# Side-chain replacements in a minibinder against a YciI family protein

The target is a YciI family protein from Cellulomonadaceae, and the sequence used may represent a single domain. Its binding site combines a helical surface, where alanines lie among charged residues, with neighbouring strands and loops.

Target sequence: MRYLLVLTYGRIHGVPPADEWEADDVRAHAAYQEDLAAELRGRGELVETQAVAGPDGALVVTGDGANPPVLRDGALTEPALAGYWLVEVASEDRALEIAGRVSAAPGPRGEALQQPVEVRAVVGPRPQ

Starting binder, 79 residues: EKSEAEIILESLATVAEEIQDMSEEERKEFIEEYKEYLREELGEAGKAAIDVLDGADDGAALYNLRTLYYQYLYLRRNR

Computed backbone of the complex, before any changes:
Amino acid sequence: MRYLLVLTYGRIHGVPPADEWEADDVRAHAAYQEDLAAELRGRGELVETQAVAGPDGALVVTGDGANPPVLRDGALTEPALAGYWLVEVASEDRALEIAGRVSAAPGPRGEALQQPVEVRAVVGPRPQ
Amino acid sequence: EKSEAEIILESLATVAEEIQDMSEEERKEFIEEYKEYLREELGEAGKAAIDVLDGADDGAALYNLRTLYYQYLYLRRNR
């Protein structure tokens, strides 16, 4: 079963911008992400993880199949999509467990960020 | 000027963008060359970024720290 674990842009309450963190705290965050991805990959549970650019450059495209597409600036949603983990797991409980670990990535002083993670089931046949 | 944290974040974002279409062997070569660039151009200011790149074998940190860096840029620009 596949689940999309969604992260959004926006302020994490009580967390300063990452350029204001101590370098050691940025390093610990990076190591946590690497370790988590390696663990999931070793279990065959990581399909992919990606970041996307901020909403300032985003475009919304609308097409009717007959005319040139209509474009507008901005993100489709607020808060805007920032990134995702796509996981392949045996149960929803495992997807929620992984989402909790994504959310708990360390921030300043090693404290869990508690970043909100939206968990969405991927519906339909598994792609090859 | 730039903090060590900012240098780490920018370095990871740069590497992550450059390696997107590379093979695993090409990624390893590029990361080693980029660490040498940091060493030559930044000296001590680049050491923290080099240390992070040394631990980024699987590339997952590159992708997920890129999210953190783009959140930072977005928050600063929207004030």

All structures and outcomes described here come from computation, and none reflects a measured affinity. Each variant is made from, and compared with, the working design, meaning the best design so far. Replacements are always in the binder, and target residues are identified as such.

## Helix 4 and its neighbours

The variant E4→W/R66→F/L75→D is predicted to bind worse than the starting design. Originally, binder E4 in helix 1 rests on target A23, while in helix 4 R66 hydrogen-bonds to the backbone of target A51 and L75 lies against target G10 and R11. The variant cannot be placed reliably, so its contacts are unknown.

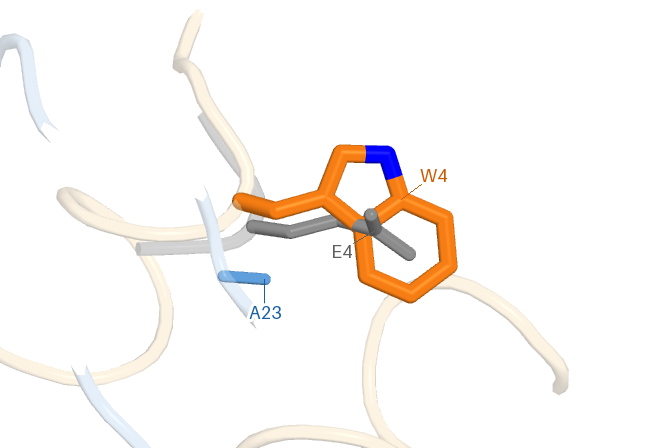
E4→W beside target A23, with the old side chain gray, the new one orange and target residues blue. Throughout, dashed lines are the polar contacts of just the one model drawn; only those that persist from model to model count as bonds in the text.

T67→I is expected to leave affinity about the same. Isoleucine keeps the threonine's contact with target A82 and reaches target A51, but binder Y74 and L75 lose contact with target Y9 and G10, respectively. Gains and losses may cancel, and threonine is retained.

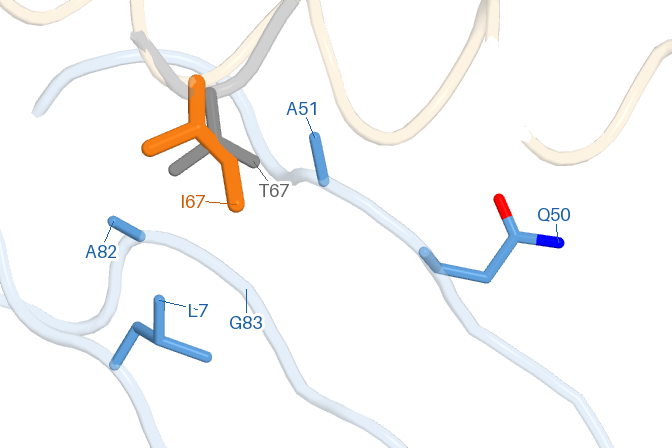
T67→I among target L7, Q50, A51, A82 and G83.

Y70→R/Y72→V/L75→P is a poorer predicted binder, with no dependable pose. It removes helix 4 side chains that cover target Y9 and A53, target D19, and target G10 and R11, respectively. Proline may also distort the helix, although its effect is not isolated.

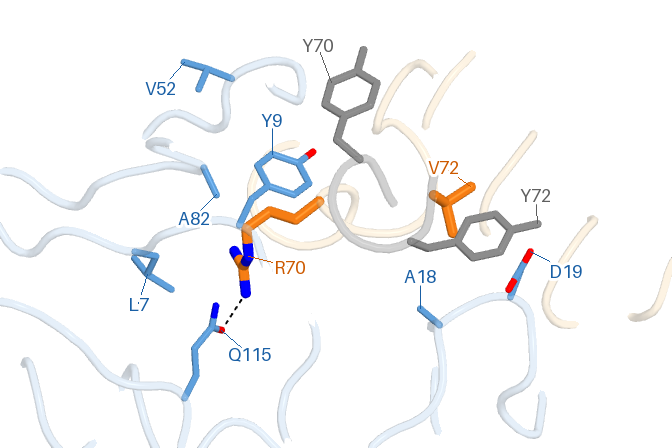
Y70→R and Y72→V near target Y9, A18, D19 and V52.

## Helices 1, 3 and 4 across the site

D51→L is expected to reduce affinity. The aspartate, in binder helix 3, forms a salt bridge with target R27, which leucine cannot do. Loss of this charge pair is a plausible cause, though no trustworthy model of the new complex emerges.

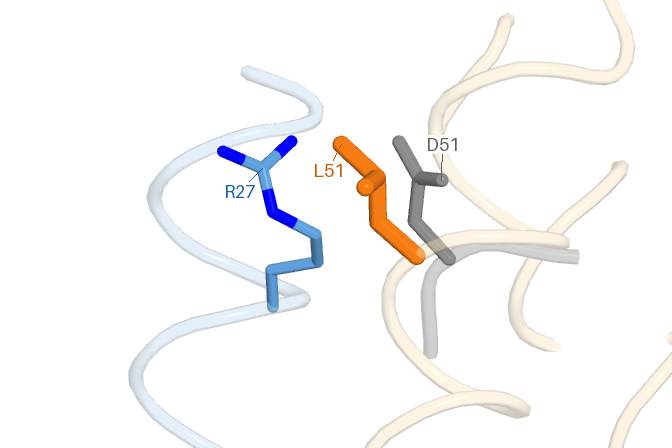
D51→L beside target R27.

S3→Y/A5→Y/V52→E is predicted to bind far more weakly. In the working design, binder S3 hydrogen-bonds to the backbone of target D19, binder A5 sits against the same residue, and binder V52 meets target R27. Two tyrosines may crowd this close approach, but the variant's placement is uncertain.

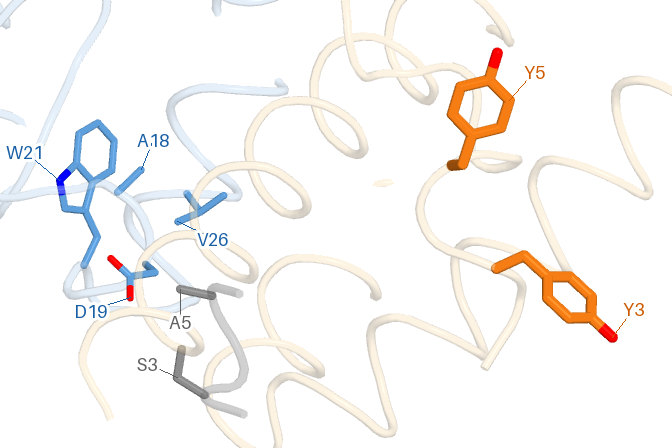
S3→Y and A5→Y laid onto the earlier design's pose, near target A18, D19, W21 and V26.

Predicted binding is much worse with R66→L/Y70→I, for which no reliable complex is obtained. Leucine cannot reproduce the arginine's side-chain hydrogen bond to the backbone of target A51, and isoleucine replaces a ring lying against target Y9 and A53. Either change could be responsible.

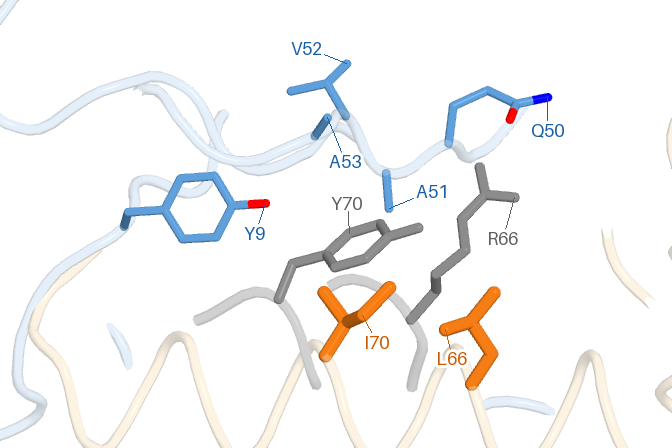
R66→L/Y70→I superimposed on the earlier pose, with target Y9, Q50, A51, V52 and A53.

D57→Q/Q71→N is predicted to bind about as well as the working design and is not adopted. Binder loop position 57 bonds to target E34 through its backbone, a contact that survives the replacement. Binder N71 stays against target Y9 and hydrogen-bonds to the backbone of target G10 instead of T8, suggesting that a shorter amide can serve here.

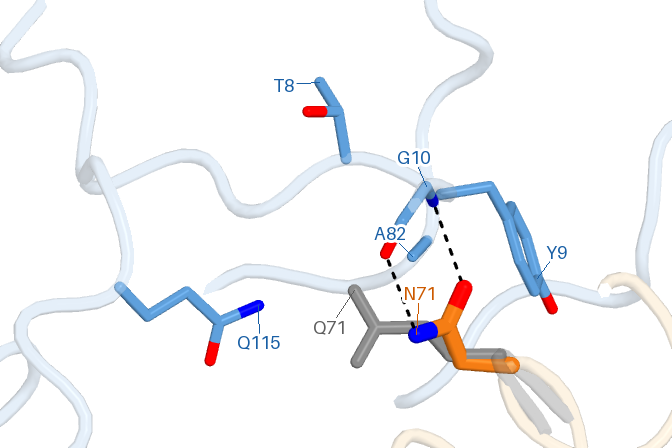
Q71→N with target T8, Y9, G10, A82 and Q115.

Q71→L is predicted to bind worse, and its pose is unresolved. Leucine is close to glutamine in size but has no side-chain group to bond with the backbone of target T8. Given the tolerance of asparagine, this suggests that binder position 71 needs hydrogen-bonding ability.

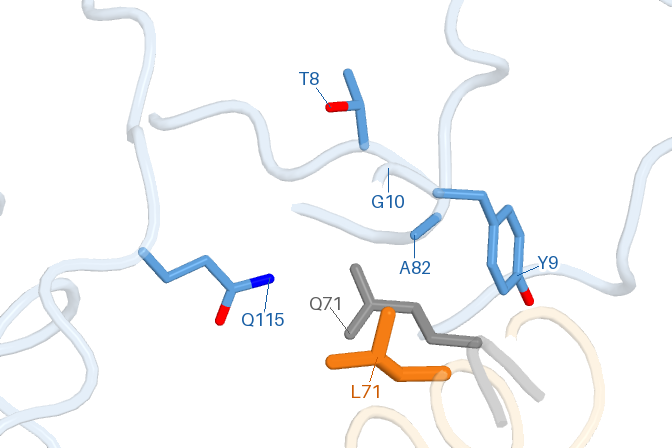
Q71→L with target T8, Y9, G10, A82 and Q115.

A48→L/G55→D, in helix 3, makes little difference to predicted affinity and is set aside. Leucine settles against target A23 and R27, which alanine only grazes, but binder E4 loses its contact with target A23. Aspartate, like the glycine before it, scarcely reaches target E34.

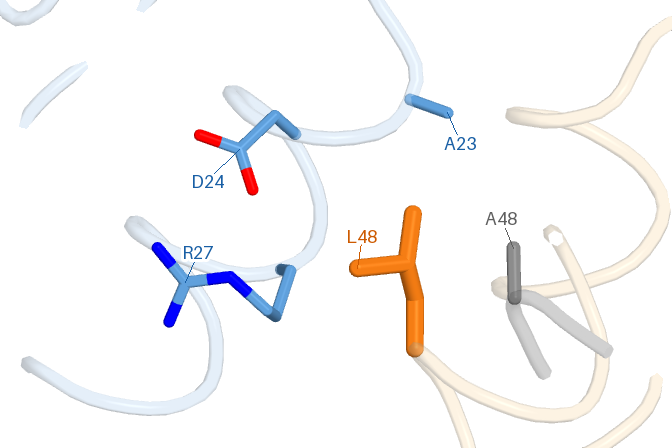
A48→L near target A23, D24 and R27.

S3→V/I8→M/A60→Y is a far poorer predicted binder, without a credible pose. Valine lacks the hydroxyl that bonds to the backbone of target D19, and methionine replaces a branched residue fitted against target A23 and V26. Tyrosine may crowd the start of helix 4, where the backbone of binder A60 bonds to target E34.

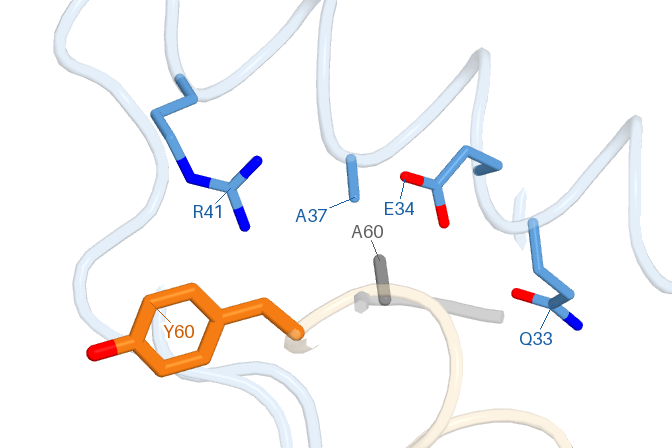
A60→Y laid onto the earlier pose, among target Q33, E34, A37 and R41.

L9→W/A48→W/A60→L is expected to reduce affinity greatly. The original residues face target A18, target A23 and R27, and target E34, respectively. Every replacement adds bulk, so crowding is a reasonable inference, although the new contacts cannot be established.

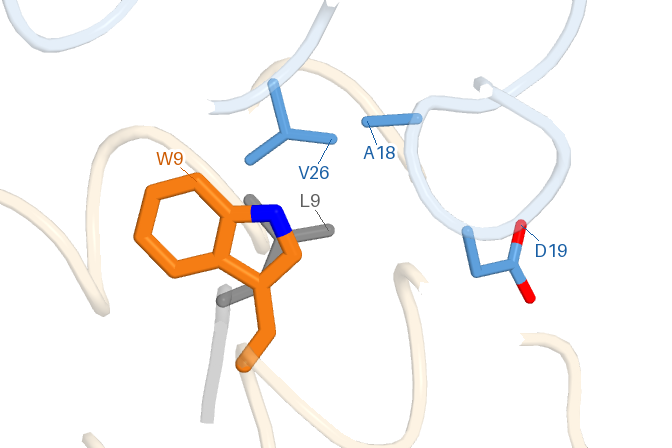
L9→W near target A18, D19 and V26.

A61→Q/L65→S/Y70→F is a comparable predicted binder and is not carried forward. Binder Q61 still touches target E34 but loses the backbone hydrogen bond, and neither it nor S65 preserves the packing on target A30. Phenylalanine stays on target Y9 and exchanges target A53 for A51. New contacts farther along helix 4, with target G10 and P17, may compensate.

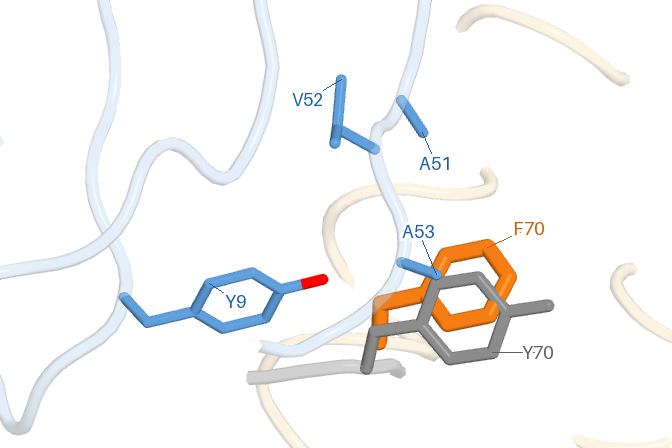
Y70→F with target Y9, A51, V52 and A53.

With A5→F/G59→R, the binder is predicted to bind much more weakly. Binder A5 lies against target D19, and the backbone of binder G59 bonds to target E34. Large side chains may not fit at these close approaches, but there is no reliable structure to confirm this.

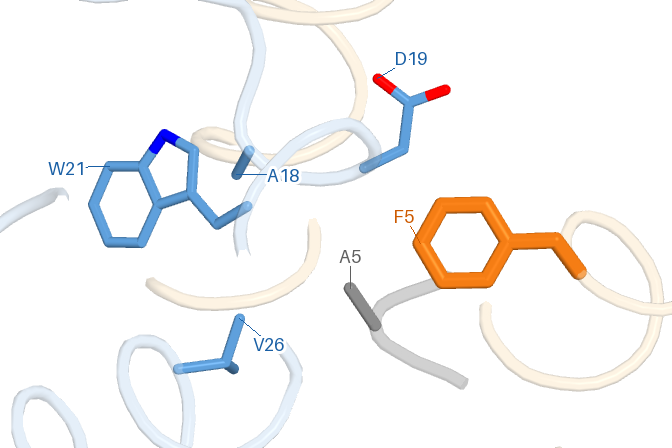
A5→F superimposed on the earlier pose, near target A18, D19, W21 and V26.

## Around target D19 and the adjoining helical surface

G55→M/Y72→M/L75→E is expected to enhance affinity and becomes the working design. Where glycine offers almost no contact, binder M55 lies across target R27 and A31, a surface whose methylene and methyl groups suit a flexible nonpolar chain. Binder M72 keeps the contact with target D19, and position 75 shifts from target G10 and R11 to target P17. Filling the space beside helix 3 may help, but the contributions are not separated.

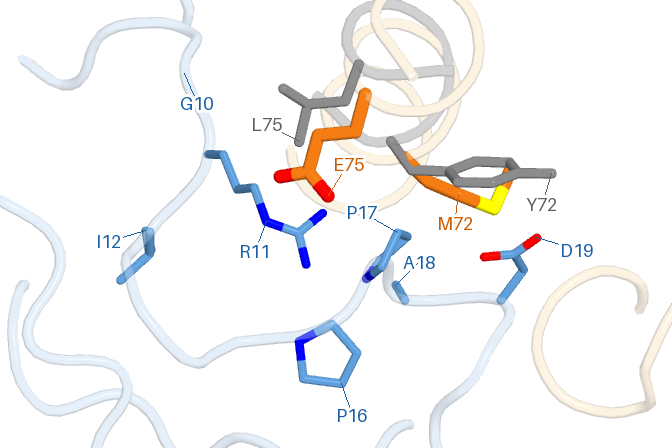
Y72→M and L75→E near target G10, R11, P17, A18 and D19.

E6→R/N64→Q is predicted to bind more tightly, and both replacements are kept. In helix 1, arginine turns a like-charge encounter with target D19 into a salt bridge. In helix 4, glutamine keeps the asparagine's hydrogen bond to target T49, while its packing moves from that residue to target Q33 and W85. Better charge matching and longer reach could both contribute.

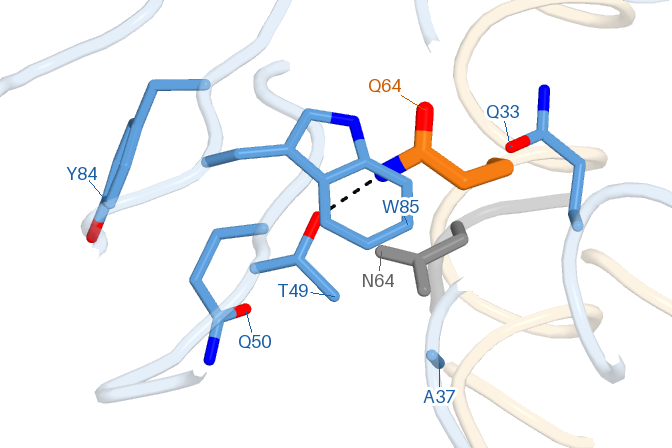
N64→Q among target Q33, A37, T49, Q50, Y84 and W85.

R6→S gives a poorer predicted binder, so arginine stays. Serine hardly reaches target D19, losing both the packing and the salt bridge. This single replacement suggests that arginine contributes something beyond removing the original glutamate's repulsion.

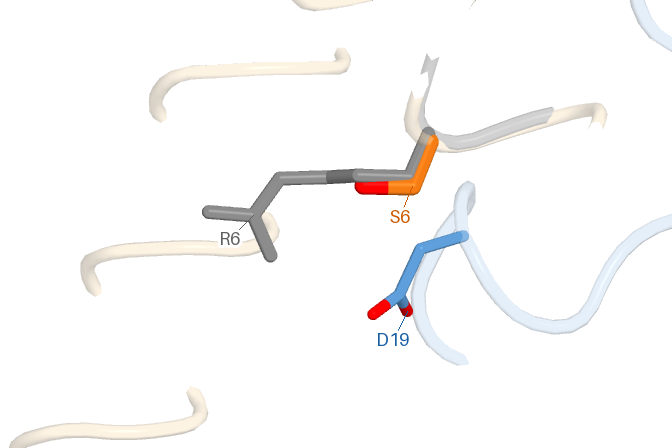
R6→S beside target D19.

## Helix 4 along the target's strands and Y9 loop

Y63→M is predicted to bind better and joins the working design. Tyrosine contacts target Q50, whereas methionine contacts both target T49 and Q50. A flexible, unbranched chain may follow this strand more closely than a rigid ring can.

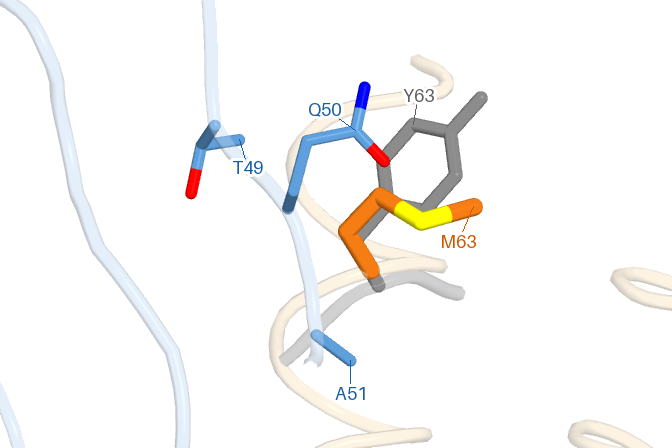
Y63→M against target T49, Q50 and A51.

Y70→N is expected to enhance affinity and is carried forward. Both side chains touch target Y9, so the local contacts do not explain the result. Elsewhere, binder A56, A60 and T67 gain contacts with target A30, T49 and A82, respectively, while binder M55 leaves target A30 and binder Q64 loses its bond to target T49. The smaller residue may let the binder settle differently.

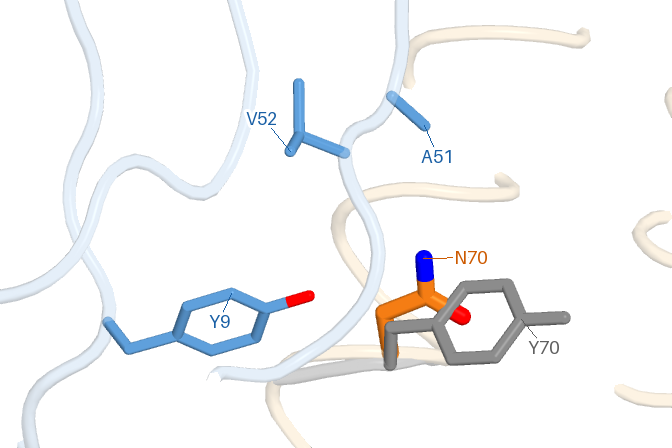
Y70→N with target Y9, A51 and V52.

Y74→A is predicted to bind far worse, and tyrosine is retained. Its ring rests against target Y9 and P55, whereas alanine makes no persistent contact with the target. Aromatic and proline rings are good partners for tyrosine, and losing this packing probably accounts for the decline.

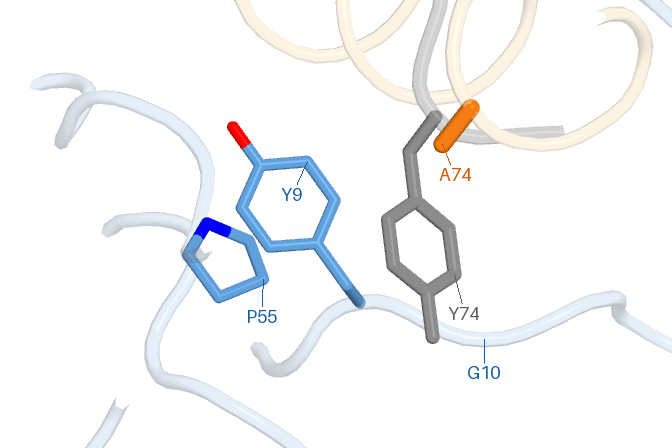
Y74→A near target Y9, G10 and P55.

## The complete interface

The best design overall carries E6→R/G55→M/Y63→M/N64→Q/Y70→N/Y72→M/L75→E. It is a far better predicted binder than the starting design, and its interface is modelled with confidence.

Final sequence: EKSEARIILESLATVAEEIQDMSEEERKEFIEEYKEYLREELGEAGKAAIDVLDMADDGAALMQLRTLYNQMLYERRNR

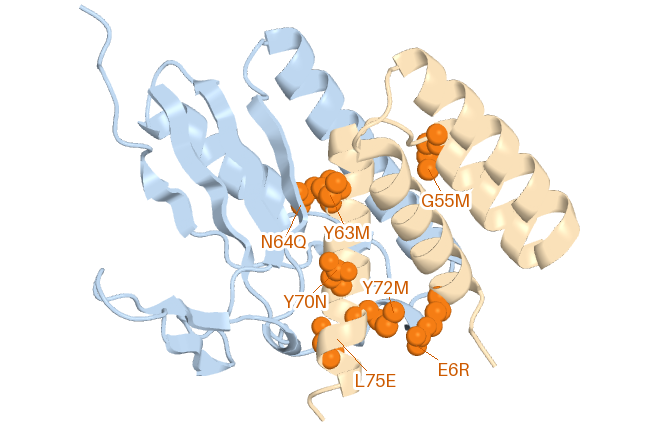
The final complex, with the target pale blue, the binder pale orange and side chains that differ from the start as orange spheres.

The predictions favor a binder that combines ring packing with matched charges. Single replacements support tyrosine at binder position 74 against target Y9 and P55, and arginine at position 6 opposite target D19. They also favor a hydrogen-bonding amide at 71 beside the target's backbone, methionine at 63 along target T49 and Q50, and asparagine over tyrosine at 70. Aspartate is preferred to leucine at binder 51 in the starting design, although its salt bridge to target R27 is not among the final contacts. Binder M55, over target R27 and A31, and binder Q64, beside target Q33 and W85, are supported only in combinations, as are binder M72 and E75.

The predictions disfavor trimming binder position 74 to alanine, removing the charge at 6 or making 71 nonpolar. They also argue against bulky residues at binder positions 3, 5, 59 and 60, which approach target D19 and E34 in the starting design, though that evidence comes entirely from combined replacements.